# Reading a nanobody interface on an archaeal DUF5615 protein

The target, a DUF5615 domain-containing protein from Archaea: MEERFLLDENVPVSIIEFLRRKGFQARRVTEAAGRGVSNGHVVDLAARSGEVILTLDSDFLIPRFNQTTKVIVVDVHPRTPPVVTQLLERYLEDCLSLLKTTKVVRVTKTGPILAENQ

The starting binder, a nanobody (VHH): QVQLVESGGGSVQAGGSLRLSCAASGSGSRMDPVGWYRQAPGKQRELVAAITRSGVSLYADFVKGRFTISRDNAKNTVYLQMNSLKPEDTAVYYCKAIITSLINGEDTGIYWGQGTQVTVSS

This is the structural model for those sequences.
């Protein structure tokens, strides 16, 4: 697996561990730039590094935050680590495949959808 | 040499249906993902639908349930069933596939079809 992930501040640590167990490189924004980094700075960091942003923050669905980098938004309730991990266990590989065709994939309880399918 | 062969385009009246096909020529390869894109005159090429090898699909918002993407892995073919066609669906439709050799799964390439015209008259 060649993909590298940048996780924003609010993503639980267990998601980093999950990604690493699957053989991916992953880091948090706090490791790269410290705390309180804006969504725009997260995008800039990921774009410069070629990382995929993995986030629970649906603000990344707003077009200005997904023009220059690839984003996976996990859009689920409850947003607890077990629920998020279960979704990623089921769908992460399909999300990575679909990111070869689009910049943003939104993961719901029923699977990946295009960001603009609201 | 792998080529994507598109078929099924043509002219139809509004409300009609067309079924596009995209087949990889050449054996020993797998497509994952496959996407259908369209480009109308004066517009940028845009994603219509995509499907993964496992059958997970996604659609652009403008599809609104009118199109269905599907695949037959045994035939190395992906289909786009287009129903309830509107004049604004008029465009050249392209399939794009990421194709991996079954002999070497790390040897991948990006392939585009040459395009097929879809014309929807009012």

The site has two parts: a helical stretch presenting target D94, S97, L98, K100 and T101, and a loop carrying target P112, L114 and E116. All three of the nanobody's variable loops (CDRs) meet the helix. CDR2 also reaches the target loop, and framework residues touch both parts. Numbering runs sequentially along each chain, without an antibody scheme.

Every structure and every shift in binding here comes from prediction, not measurement. Each variant is built on, and compared with, the incumbent, the best design so far.

## 1. P33E

P33E, in CDR1, is predicted to diminish binding sharply. The proline rests against target S97, K100 and T101, whereas glutamate yields no reliable pose. A long, charged side chain may fit poorly in this snug spot.

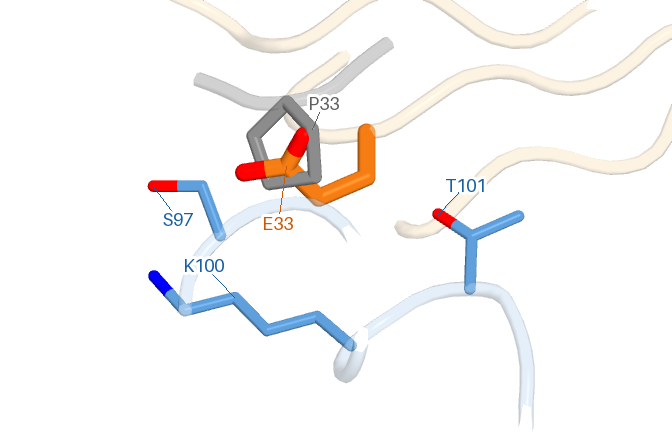
P33E beside target S97, K100 and T101, with the old side chain gray, the new one orange and target residues blue. These views use one predicted model apiece and draw its polar contacts as dashes; the text counts only contacts that most of the models share.

## 2. S54H

With S54H in CDR2, predicted affinity increases, and the variant becomes the incumbent. Histidine keeps serine's hydrogen bond to target D94, while binder framework residue L47 gains contact with target L114. The benefit may therefore be indirect.

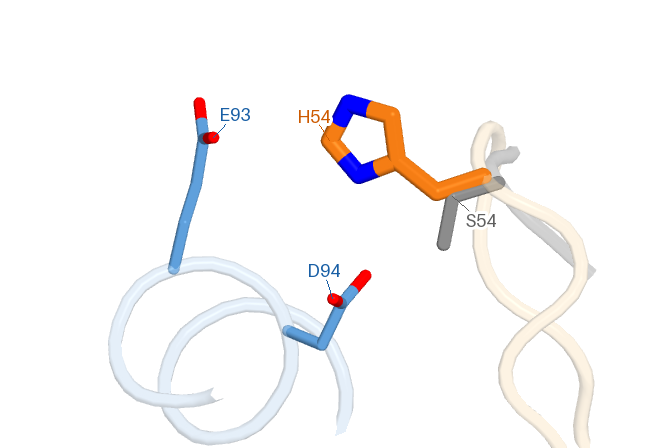
S54H with target E93 and D94.

## 3. D32L/H54Y

Computed binding goes far down with D32L/H54Y. Binder D32 in CDR1 hydrogen-bonds to target S97, as H54 does to target D94, but the variant cannot be placed with confidence. Leucine's side chain cannot hydrogen-bond and tyrosine is bulkier, so either could be responsible.

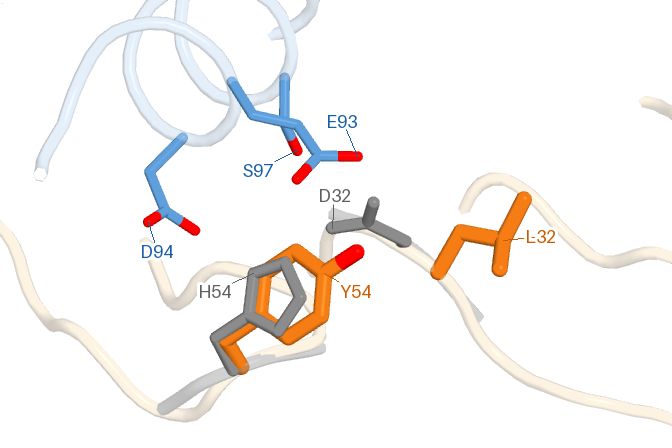
D32L/H54Y laid onto the earlier design's pose, with target E93, D94 and S97.

## 4. H54L/S57H

H54L/S57H ranks far lower and has no dependable pose. Leucine cannot continue the side-chain bond to target D94, a plausible cost. Binder S57 only grazes target P112, though a larger residue there may also interfere.

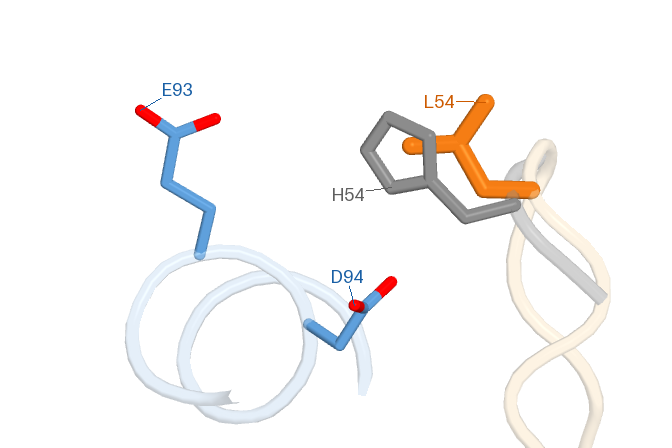
H54L with target E93 and D94.

## 5. S57A

S57A leaves predicted affinity about the same and is not kept. Serine and alanine both just brush target P112, suggesting that this CDR2 hydroxyl contributes little.

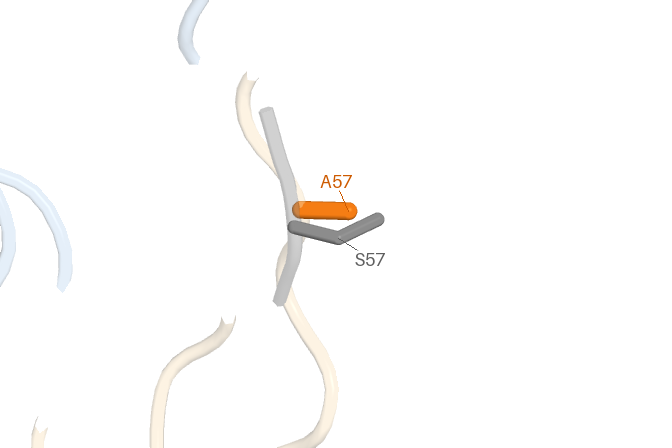
S57A, with no target residue near enough to draw.

## 6. D32S/S57W/I98D

Predicted affinity decreases steeply for D32S/S57W/I98D, and no trustworthy pose emerges. In the incumbent, I98 of CDR3 lies against target K100. Aspartate might seem a natural partner for lysine, but it offers little to lysine's hydrocarbon stem. Altering the partner of target S97 and adding a large tryptophan are also possible causes.

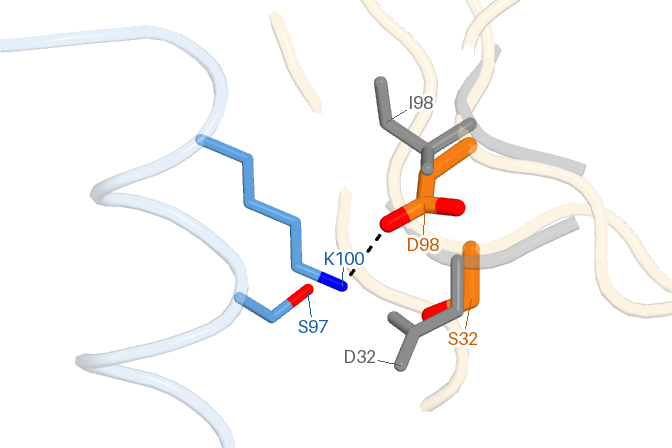
D32S and I98D with target S97 and K100.

## 7. D32Q/T52S

D32Q/T52S is predicted to diminish binding greatly, leaving the pose uncertain. Binder T52 in CDR2 hydrogen-bonds to target D94 and packs against both D94 and L98. Serine retains the hydroxyl but lacks the methyl, while glutamine may overreach target S97. Their effects cannot be separated.

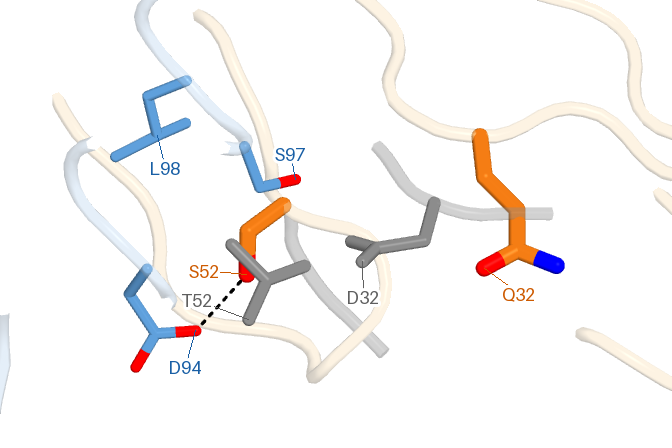
D32Q/T52S with target D94, S97 and L98.

## 8. P33R/V56P/L58I

The triple swap P33R/V56P/L58I ranks far lower, with no credible pose. Three packing residues change together: binder P33 on the helix, V56 on target D94 and P112, and L58 on target L98 and L114. Arginine may crowd the helix or proline distort CDR2, but no single swap can be blamed.

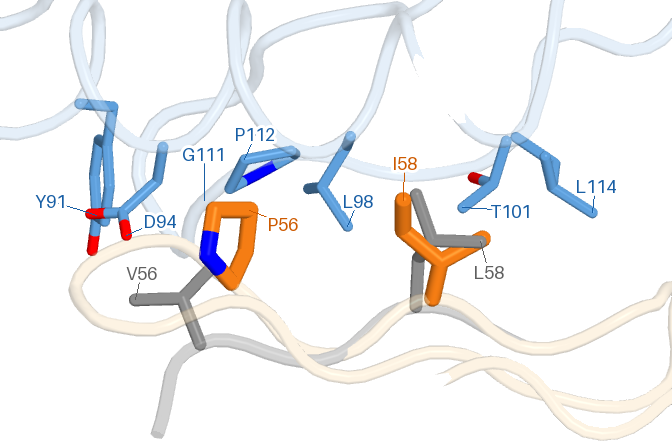
V56P and L58I laid onto the earlier design's pose, with target Y91, D94, L98, T101, G111, P112 and L114.

## 9. P33V

Computed binding goes down with P33V, so the incumbent stays. Valine covers target S97, K100 and T101 just as proline does. However, the neighbouring binder D32 loses its hydrogen bond to S97, which may explain the drop.

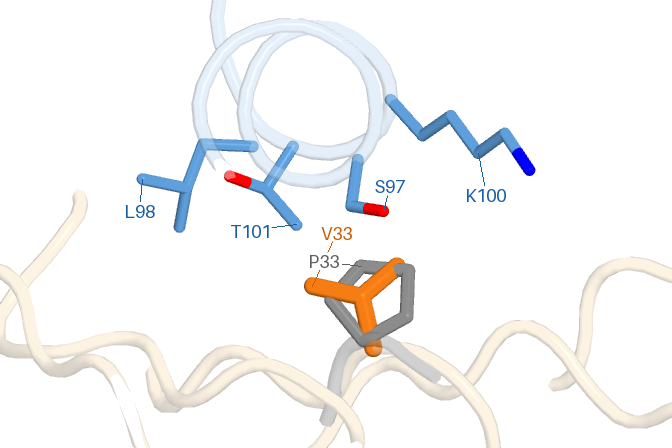
P33V with target S97, L98, K100 and T101.

## 10. P33V/L58I

P33V/L58I is predicted to boost binding, and both swaps are carried forward. Isoleucine keeps leucine's contacts with target L98 and L114 and adds P112 and I113. Binder framework residue Y37 gains packing against target T101, although D32 again loses its bond.

Because P33V alone ranks lower, the gain can be assigned to L58I, at least alongside V33. Isoleucine branches closer to the backbone than leucine, a shape that seems to suit the junction of helix and loop.

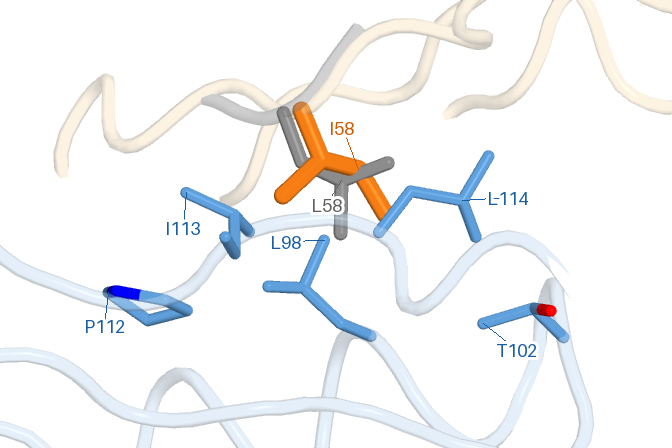
L58I with target L98, T102, P112, I113 and L114.

## 11. R53Y/I98L

R53Y/I98L brings a large decrease in predicted affinity. Binder R53 in CDR2 forms a salt bridge with target E93, whereas tyrosine finds no lasting partner. Binder H54 also loses its contacts with target E93 and D94, and Y37 its packing against target T101. The new leucine still meets target K100, so disruption around CDR2 seems the likelier cause, though neither swap is isolated.

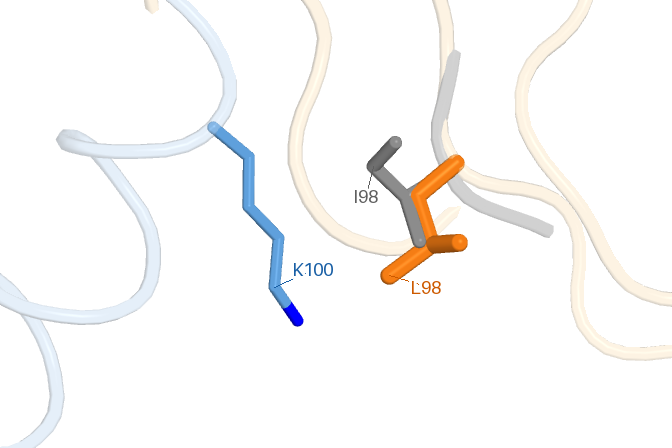
I98L with target K100.

## 12. S57A/G105L/E106D

Computed binding holds roughly steady with S57A/G105L/E106D, which is not adopted. Binder position 57 still skims target P112, and the two CDR3 positions make no persistent contact before or after. Binder V33 loses touch with target T101 at no evident net cost.

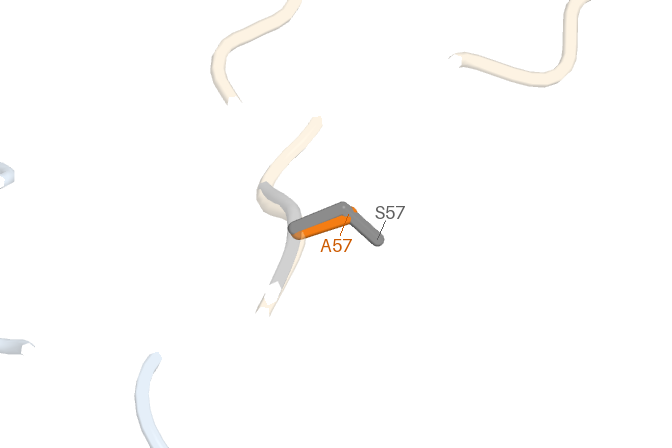
S57A, with no target residue within drawing distance.

## 13. V33L/A50T/Y59F

V33L/A50T/Y59F ranks much lower and cannot be positioned reliably. Binder V33 and A50 both sit against target T101, so enlarging them together may overfill the space. Binder Y59 only lightly touches target L114, but an effect from losing its hydroxyl cannot be excluded.

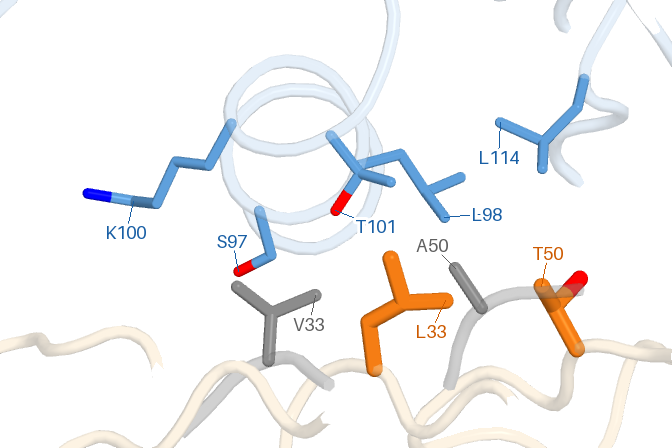
V33L and A50T with target S97, L98, K100, T101 and L114.

## 14. G28F/S29I/H54S

Computed binding goes up with G28F/S29I/H54S, making it the incumbent. Positions 28 and 29 in CDR1 have no stable target contact in either form. The restored S54 keeps the bond to target D94, but histidine's packing against target E93 disappears, as does the salt bridge from binder R53. These contacts do not explain the gain.

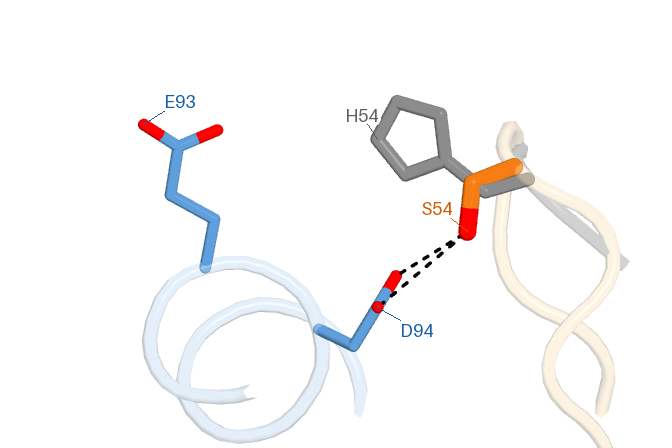
H54S with target E93 and D94.

## 15. S57K/I58L

Predicted affinity decreases markedly with S57K/I58L. Lysine, like serine, hardly reaches target P112, and leucine gives up isoleucine's contact with it. The incumbent's backbone hydrogen bond from Y59 to target N117 is lost, along with binder D61's packing against target E116. This fits a preference for isoleucine at 58, though lysine may share the blame.

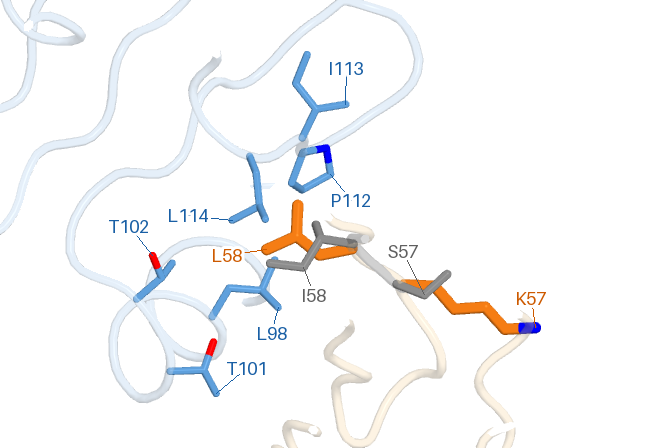
S57K/I58L with target L98, T101, T102, P112, I113 and L114.

## 16. S57I/Y59T

S57I/Y59T is predicted to diminish binding substantially. Position 57 remains marginal to target P112, while T59 loses the backbone bond to target N117 and merely grazes L114. A new contact between binder L47 and target T102 does not compensate. Side chains may thus matter even to a backbone bond, perhaps by positioning the chain.

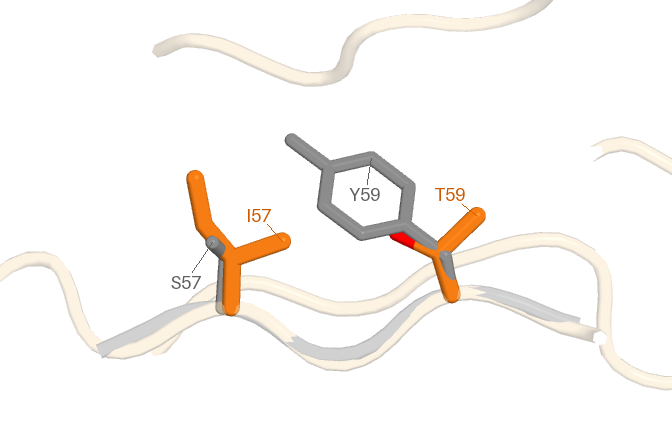
S57I/Y59T, with no target residue close enough to show.

## 17. V33T/K96L

With V33T/K96L, computed binding goes down sharply. Threonine trades valine's packing along the helix for a hydrogen bond to target S97. In CDR3, leucine loses K96's bond to the backbone of target K100, and binder Y59's bond to target N117 also disappears. The new polar contact apparently cannot repay these losses.

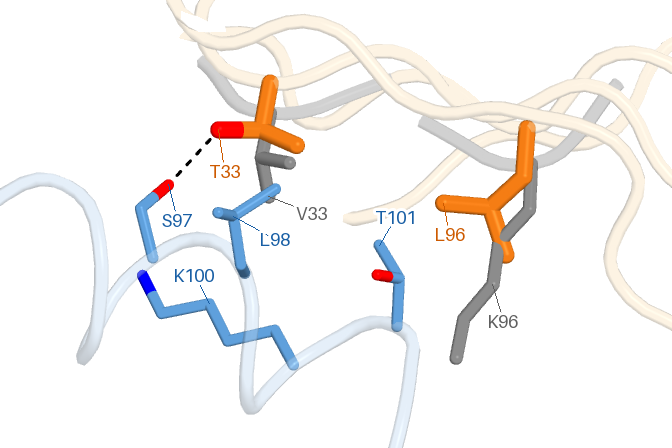
V33T/K96L with target S97, L98, K100 and T101.

## 18. I58M

I58M ranks far lower. Methionine keeps all of isoleucine's partners and adds target V105, while binder L47 gains target T101 and T102. Yet binder Y59 and D61 lose their respective contacts with target N117 and E116. The longer, more flexible side chain may reseat the binder at the expense of that end of the loop.

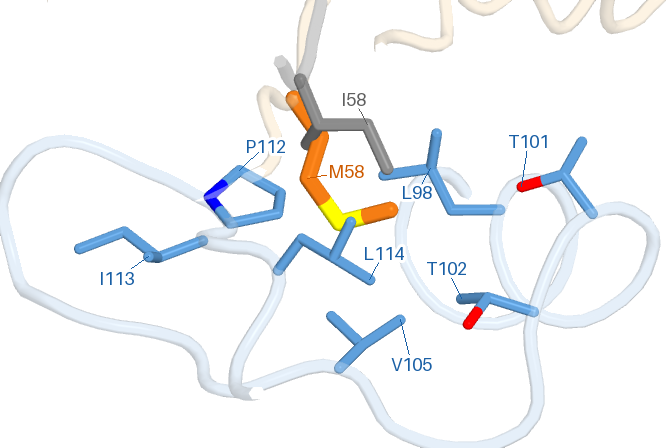
I58M with target L98, T101, T102, V105, P112, I113 and L114.

## The resulting design

Variant 14 is the overall best. It carries G28F/S29I/P33V/L58I relative to the start, ranks far higher than that design and has a confidently predicted interface.

Its sequence: QVQLVESGGGSVQAGGSLRLSCAASGSFIRMDVVGWYRQAPGKQRELVAAITRSGVSIYADFVKGRFTISRDNAKNTVYLQMNSLKPEDTAVYYCKAIITSLINGEDTGIYWGQGTQVTVSS

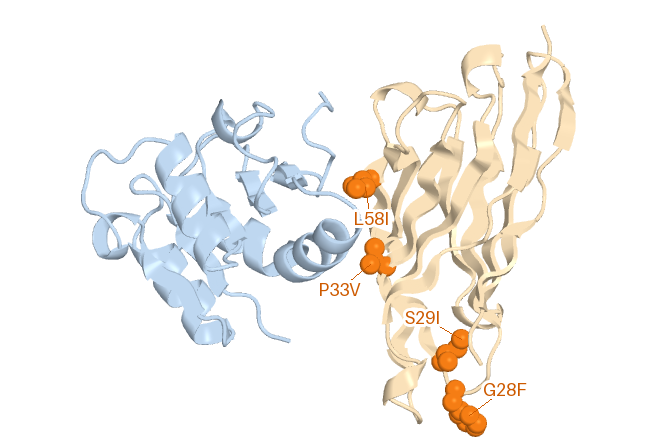
The whole final complex, with the target pale blue, the binder pale orange and side chains that differ from the start as orange spheres.

## What this target wants

The predictions favor closely fitted nonpolar packing across the helix and loop. The clearest preference is isoleucine at binder position 58, spanning target L98 and P112 to L114, ahead of leucine or methionine. Position 33 suits a compact nonpolar residue, proline or valine, with valine retained only alongside I58. Binder A50, V56, I98 and L47 supply further packing, though none is varied alone.

The favored design also keeps its hydrogen bonds: T52 and S54 to target D94, Y37 and K96 to the helix backbone, and Y59 and D61 to target N117. Histidine serves at 54 too, and position 57 accepts serine or alanine.

The predictions argue against glutamate at 33 and, less certainly because those swaps come in combinations, against added bulk at 33, 50 or 57 and against removing the partners of target D94 and K100. Extra contacts are no guarantee: every variant that loses the Y59 bond to target N117 has much lower predicted affinity, whatever it gains elsewhere.